The target is a protein from Peptoclostridium litorale that contains a LexA repressor DNA-binding domain, and the sequence used here may be only one domain of it. The site combined a largely hydrophobic patch, partly on helices, with loop stretches near both ends of the chain. The binder was a nanobody, numbered sequentially along its chain like the target. All structures and binding effects described here came from computation rather than measurement.

Target sequence: MADDVKEYEITSLESQMLEYIRECQQVYCCSPTQREIGCRVDRCVSIVNRHLKKLENAGILKLRGVRRIEVVSASGDRKIRND

Starting nanobody: QVQLQESGGGLVQAGGSLRLSCAASGGFSNFMTLAWFRQAPGKAREFAAGIDTFTGATDYEDSVKGRFTISRDNAKNTMYLQMNSLKPEDTAVYYCAATNKWSRRIRQPVSFYSYWGKGTQVTVSS

Co-folded model of the target and the binder:
């Protein structure tokens, strides 16, 4: 019945990155740059990019461009911005 | 290290309400998914309600949908289950559960969850 459900185990670094992305979207109404994420989590941009791509491959977020990181709902329903 | 503790269980008459709470002694900082499971006498532990901590999205077992509401207080590392219109069939031990795993579906089996509370008894009488 509940087959084919892919799961992804979040690392501590990835959790910090996701928390910052959510914070920026809530406070500043935009996503941080990868460099800004790196400053927040004390990692270089290449490491940040690698983890963002892992999170995108897992389906947690979509990388849409500079300052445009889309958060995907875990329920499977498409998240609709209906503010 | 992380220990979950439920509270708020008890005896209530059918049609009544209870609110369960779950607190983490070591904090919730890495948990992506939180849930309530329940185990009725002689039955397996079954998913009741779950929440994705990143987005706030929720899901519910069909028999409790519309009656139960899961929520979370981001500042207090506390999860709640508001249970309304309780029925004798809701009688069970309720467990809070947490994991650092993420999935597209919030409803997942017990094996998905790494951290569990000891349970709190909810008894609904006629």
């Amino acid at each position: 019945m509940a087959d084919d459900v892919k799961e992804y185990e979040i690392t501590s670094l990835e959790s910090q990155m996701l928390e910052y992305i959510r914070e920026c979207q809530q406070v500043y109404c935009c996503s941080p740059t990868q460099r800004e994420i790196g400053c927040r989590v004390d990692r270089c941009v290449s490491i940040v990019n690698r983890h963002l791509k892992k999170l995108e491959n897992a389906g947690i977020l979509k990388l849409r461009g500079v300052r445009r990181i889309e958060v995907v709902s875990a329920s499977g329903d498409r998240k609709i911005r209906n503010d | 290290q992380v220990q979950l503790q439920e509270s708020g269980g008890g005896l209530v008459q059918a049609g009544g309400s209870l609110r369960l709470s779950c607190a983490a002694s070591g904090g919730f900082s890495n948990f992506m998914t939180l849930a309530w499971f329940r185990q009725a006498p002689g039955k397996a532990r079954e998913f009741a309600a779950g929440i994705d901590t990143f987005t706030g999205a929720t899901d519910y077992e069909d028999s409790v949908k519309g009656r139960f509401t899961i929520s979370r207080d981001n500042a207090k590392n506390t999860m709640y289950l508001q249970m309304n219109s309780l029925k004798p069939e809701d009688t069970a031990v309720y467990y809070c559960a947490a994991t650092n795993k993420w999935s597209r579906r919030i409803r997942q089996p017990v094996s998905f969850y790494s951290y569990w509370g000891k349970g709190t008894q909810v008894t609904v009488s006629s």

In the starting model, the binder's CDR3 lay between the target's two loop stretches. Its N100 and W102 formed backbone hydrogen bonds with target I10 and Y8, while R104 and R105 did the same with target S75 and A74. Binder K101 made a salt bridge with target E7, and M32 in CDR1 rested against target I10 and L18. This design served as the first lead.

The first variant combined F to L at position 54, in CDR2, with F to G at position 112, in CDR3. F54 had packed against target L18 and V71, and F112 against target E7. The pair was predicted to weaken binding. No reliable bound structure emerged, so the new contacts were unknown. Both substitutions removed an aromatic ring and probably some buried surface, but their effects could not be separated.

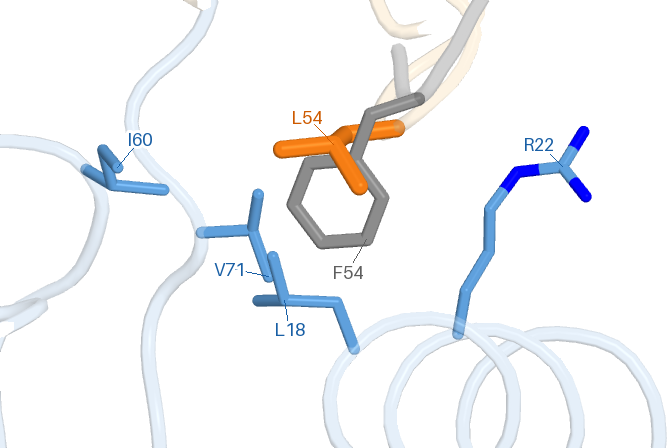
F to L at position 54 near target L18, R22, I60 and V71, with the old side chain gray, the new one orange and target residues blue. The close-ups each come from a single predicted structure, whose polar contacts are dashed; the text goes by what most predictions agree on, which may be fewer bonds.

Next came S to D at position 103, where the CDR3 serine had only grazed target V5, K6 and A74. In silico, affinity declined relative to the current lead. The model could not place this variant with confidence. Aspartate might seem a good partner for target K6, but acidic E7 was also close, and a charge may have been hard to accommodate where a small neutral group had sat.

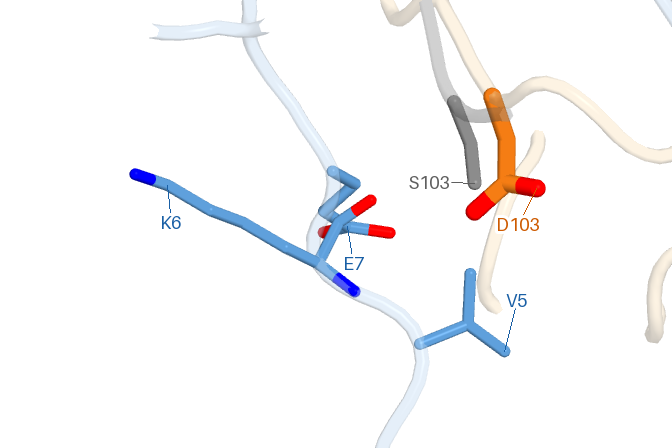
S to D at position 103, with target V5, K6 and E7.

Another variant changed F to Y at position 112, adding a hydroxyl to the ring that lay against target E7. This binder was predicted to underperform the current lead. Its binding geometry was uncertain, leaving no contacts to explain the loss. A hydroxyl needs both room and a hydrogen-bond partner, and it may have lacked one of them here.

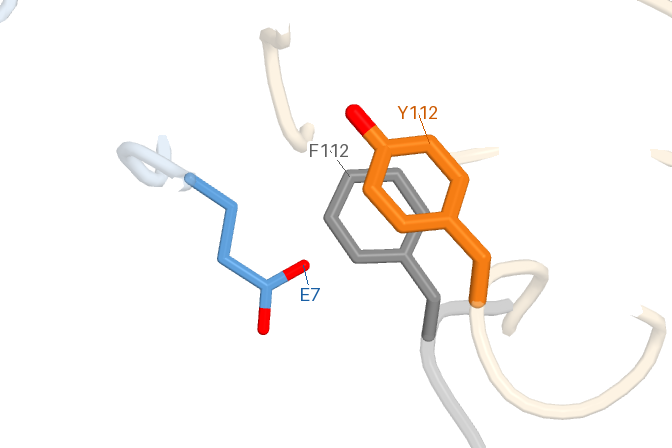
F to Y at position 112, with target E7.

S to W at position 103 put the largest side chain in place of the serine that brushed target V5, K6 and A74. Against the target, the modelled variant performed worse than the current lead, and no dependable pose was found. With both aspartate and tryptophan disfavored, the serine's light contact probably did not signal spare room. A small neutral residue may have helped this part of CDR3 keep its shape.

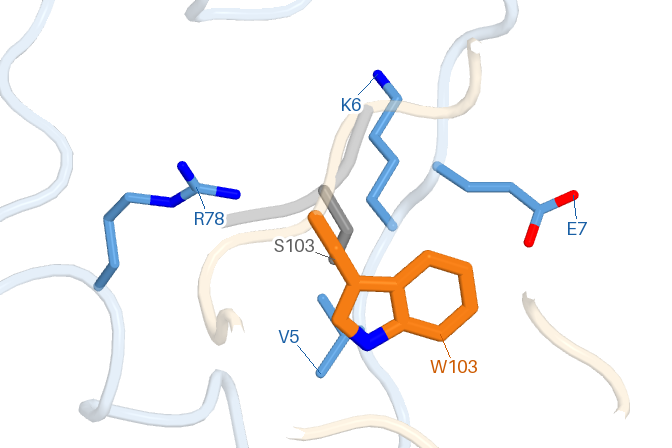
S to W at position 103, with target V5, K6, E7 and R78.

F to W at position 54 enlarged the ring that packed against target L18 and V71. Predicted affinity increased relative to the current lead. The tryptophan kept both contacts, extended to target I21, R22 and I60, and hydrogen-bonded to the I60 backbone. Binder N30 also gained a hydrogen bond to target S15. The indole likely suited this patch because it covered more hydrophobic surface while offering an NH donor, which phenylalanine lacks. This variant became the lead.

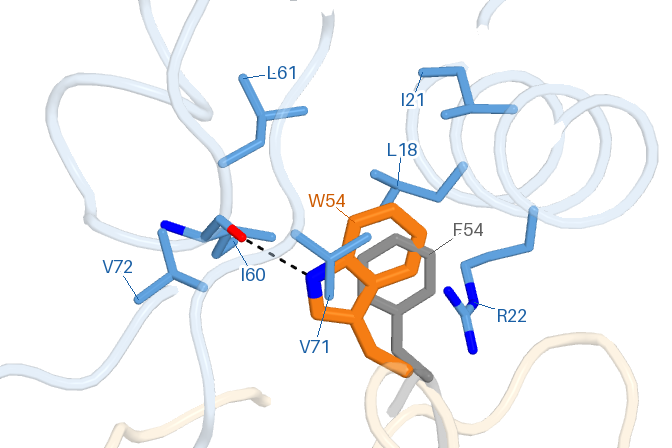
F to W at position 54, with target L18, I21, R22, I60, L61, V71 and V72.

A to G at position 57 removed a CDR2 methyl group that had made only marginal contact with target A74. The substitution appeared inconsequential for predicted binding. The glycine had no consistent target contact, and binder S103 lost a hydrogen bond that it made to the target K6 backbone in the lead. The methyl seemed to contribute little, and the lead was unchanged.

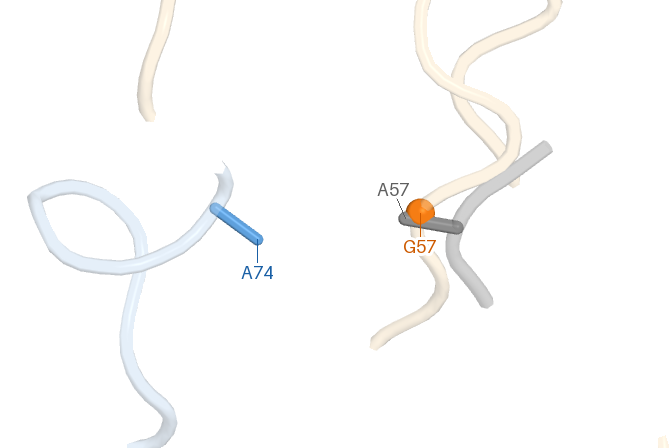
A to G at position 57, with target A74.

D to M at position 59, in CDR2, was paired with F to E at position 112. D59 had lightly touched target G76, while F112 had leaned on target E7. Together they were predicted to weaken binding greatly, and the complex could not be modelled with confidence. Placing a glutamate beside target E7 could have added charge repulsion to the loss of the ring, although the methionine might also have contributed.

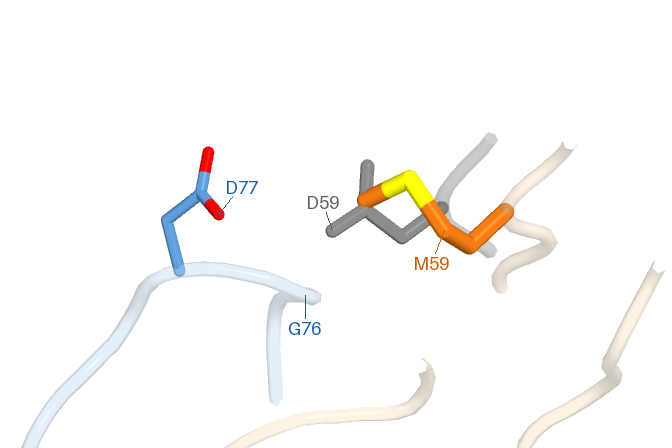
D to M at position 59, with target G76 and D77.

The next variant carried W to Y at position 54 and W to F at position 102. W54 had covered the patch around target L18 and bonded to the I60 backbone. W102 had packed against target I10, G59 and I60 while pairing its backbone with Y8. In silico, affinity fell far below that of the current lead, with no trustworthy bound structure. Both replacement rings were smaller and lacked the indole NH, so poorer filling of the site was plausible, but the loss could not be assigned to either position.

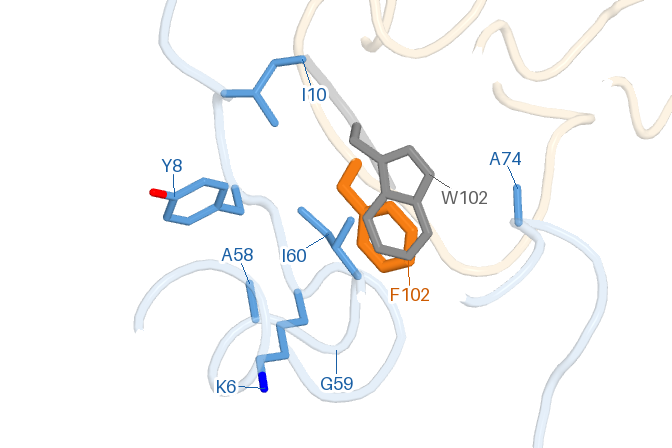
W to F at position 102, with target K6, Y8, I10, A58, G59, I60 and A74.

D to I at position 52 replaced a CDR2 aspartate that sat against target A74. The resulting binder was expected to underperform the current lead, and its placement on the target was unresolved. A hydrophobic residue would seem to suit an alanine neighbor, but the branched isoleucine may have crowded it, or the aspartate may have been supporting its own loop.

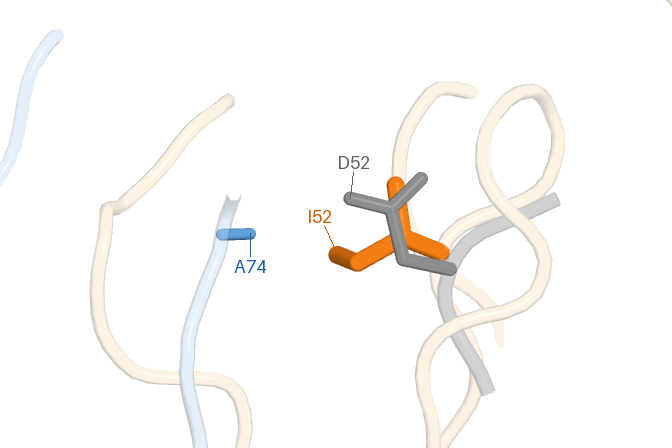
D to I at position 52, with target A74.

T to Q at position 55 lengthened a polar CDR2 side chain that had packed against target S73. In the calculations, this variant performed on par with the current lead. The glutamine kept that contact and reached target V71, and binder A57 settled against target A74, but binder N30 lost its hydrogen bond to target S15. These gains and losses may have cancelled, and the lead stayed as it was.

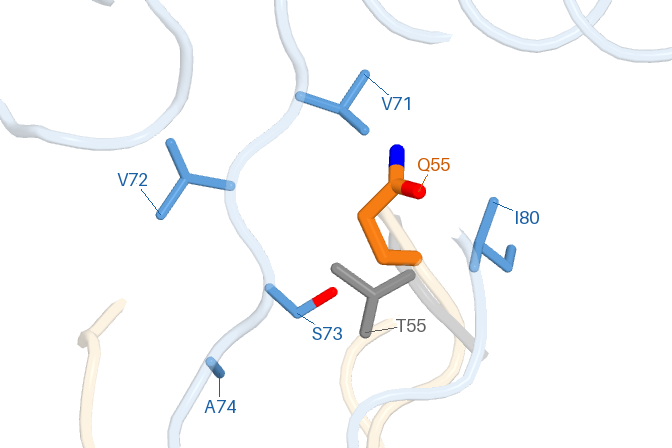
T to Q at position 55, with target V71, V72, S73, A74 and I80.

T to Q at position 55 and A to G at position 57 were then made together, replacing the threonine against target S73 and the alanine that skimmed A74. Computed affinity increased relative to the current lead. Q55 packed against target V71 and S73, G57 made only faint contact with A74, and binder N30 again lost its bond to target S15. Binder W54 gained a hydrogen bond to the target V72 backbone, which neither substitution had produced alone. Glycine's flexibility and glutamine's reach may together have let CDR2 seat more favorably. Both were carried forward in the new lead.

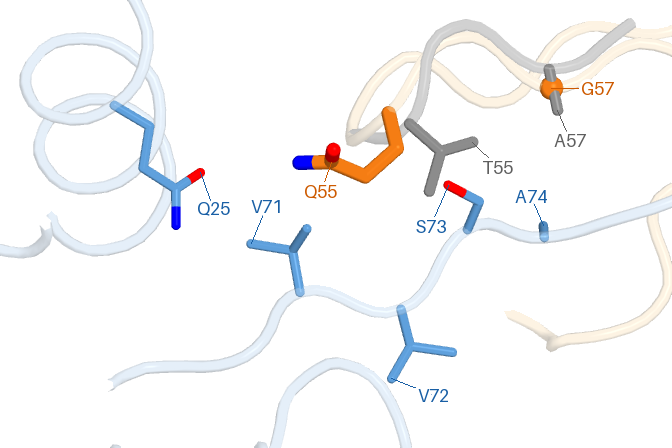
T to Q at position 55 and A to G at position 57, with target Q25, V71, V72, S73 and A74.

F to K at position 112 exchanged the ring against target E7 for a positively charged chain. It appeared strongly detrimental to predicted binding, and no convincing pose was obtained. A salt bridge might have been expected, but binder K101 had already supplied one to E7 in the starting model. Since every replacement at 112, alone or paired, fared worse, the plain phenyl ring probably mattered more than charge, perhaps by also bracing CDR3.

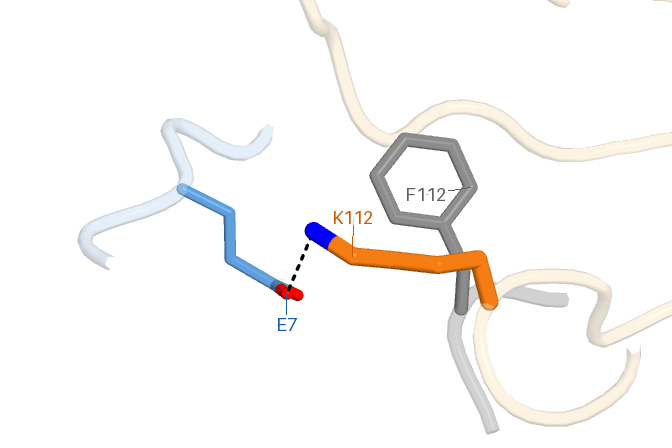
F to K at position 112, with target E7.

T to N at position 33 altered a CDR1 residue with no regular target contact. The substitution was predicted to strengthen binding. The asparagine made no lasting contact either. Binder N100 lost a hydrogen bond to the target I10 backbone, though their backbones stayed paired, and binder K101 stopped packing against target E7 while keeping the salt bridge. The contacts did not explain the gain, which may have arisen within the binder. This variant became the lead.

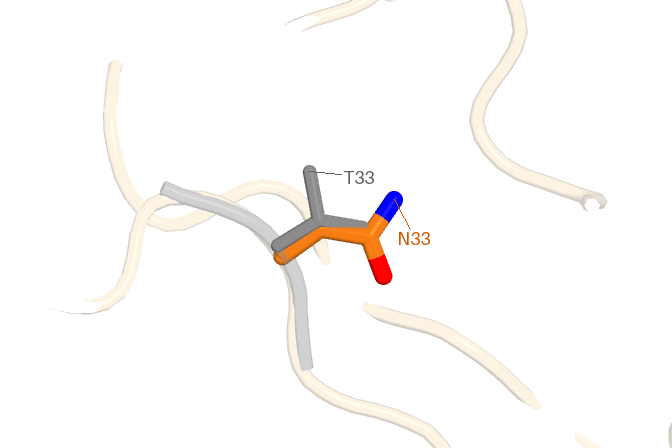
T to N at position 33, with no target residue close enough to be drawn.

G to L at position 57 put a bulky side chain where glycine had scarcely met target A74. In silico, affinity declined sharply relative to the current lead. The leucine packed against target S73 and A74, but binder W54 lost its hydrogen bond to the target V72 backbone. Alanine and glycine had both been tolerated here, so leucine's bulk probably shifted CDR2 at a cost that outweighed the added contact.

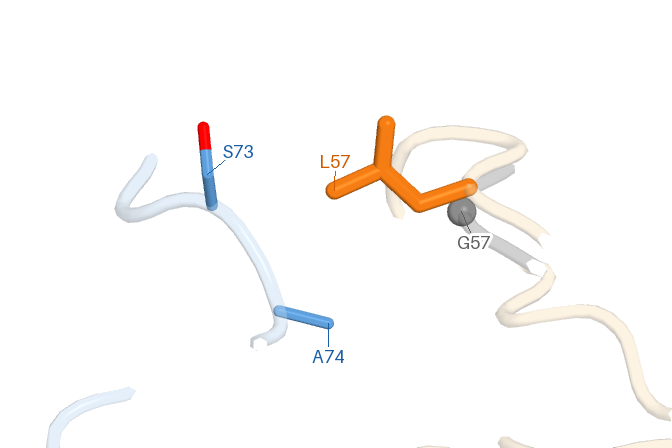
G to L at position 57, with target S73 and A74.

W to Q at position 54 replaced the indole that spanned target L18, I21, R22, I60 and V71 and bonded to the I60 and V72 backbones. This binder was predicted to underperform the current lead. The glutamine engaged only target R22, through packing and hydrogen bonds. Binder Q55 gained a hydrogen bond to the target V71 backbone, N100 gained one to target E9, and W102 reached target V72. These additions apparently could not compensate for uncovering the hydrophobic patch.

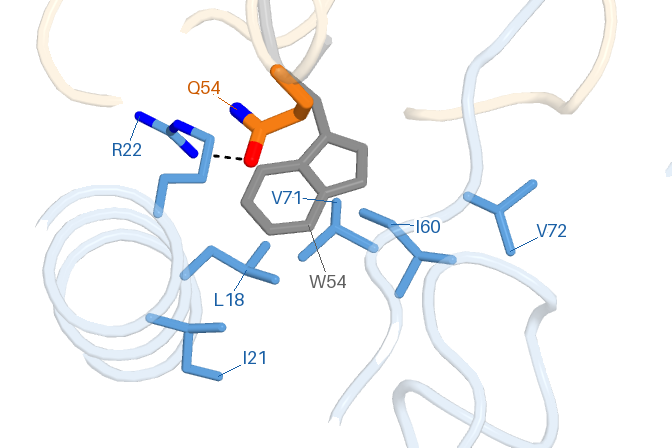
W to Q at position 54, with target L18, I21, R22, I60, V71 and V72.

R to H at position 104 changed a CDR3 residue whose contact was a backbone hydrogen bond with target S75. Against the target, the modelled variant performed worse than the current lead. The histidine preserved that bond, but neighboring binder R105 no longer packed against target V5. Arginine's length or charge may have helped position the loop, so a contact made through the backbone did not make the side chain expendable.

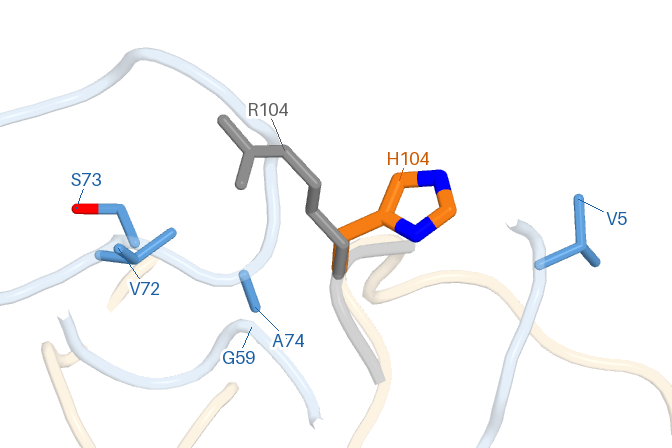
R to H at position 104, with target V5, G59, V72, S73 and A74.

The best design overall carried T to N at position 33, F to W at position 54, T to Q at position 55 and A to G at position 57. It was predicted to bind far better than the starting nanobody, with moderate confidence in the modelled interface.

Final nanobody: QVQLQESGGGLVQAGGSLRLSCAASGGFSNFMNLAWFRQAPGKAREFAAGIDTWQGGTDYEDSVKGRFTISRDNAKNTMYLQMNSLKPEDTAVYYCAATNKWSRRIRQPVSFYSYWGKGTQVTVSS

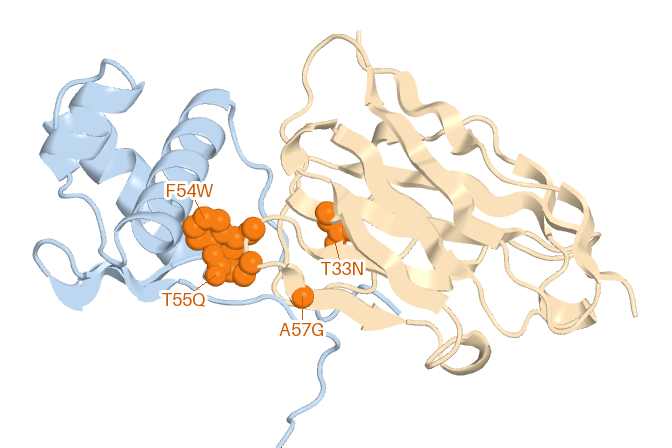
The whole final complex, with the target pale blue, the binder pale orange and the side chains that differ from the start as orange spheres.

The predictions favored an interface built on hydrophobic cover and backbone hydrogen bonds. At binder position 54, they favored tryptophan, a large ring able to span target L18, I21, I60 and V71 while bonding to nearby backbone. It scored best with glutamine at 55 and glycine at 57 together, aspartate retained at 52, and asparagine at 33 for reasons that remained unclear. In CDR3, the favored design paired its backbone with target Y8, I10 and S75 and kept K101 against target E7. It also kept W102, though that residue was never replaced alone, along with a small neutral serine at 103, arginine at 104 and phenylalanine at 112. The predictions disfavored a polar chain at 54, isoleucine at 52, bulk at 57 or 103, and charges at 103 or 112, even where an opposite charge on the target lay close by.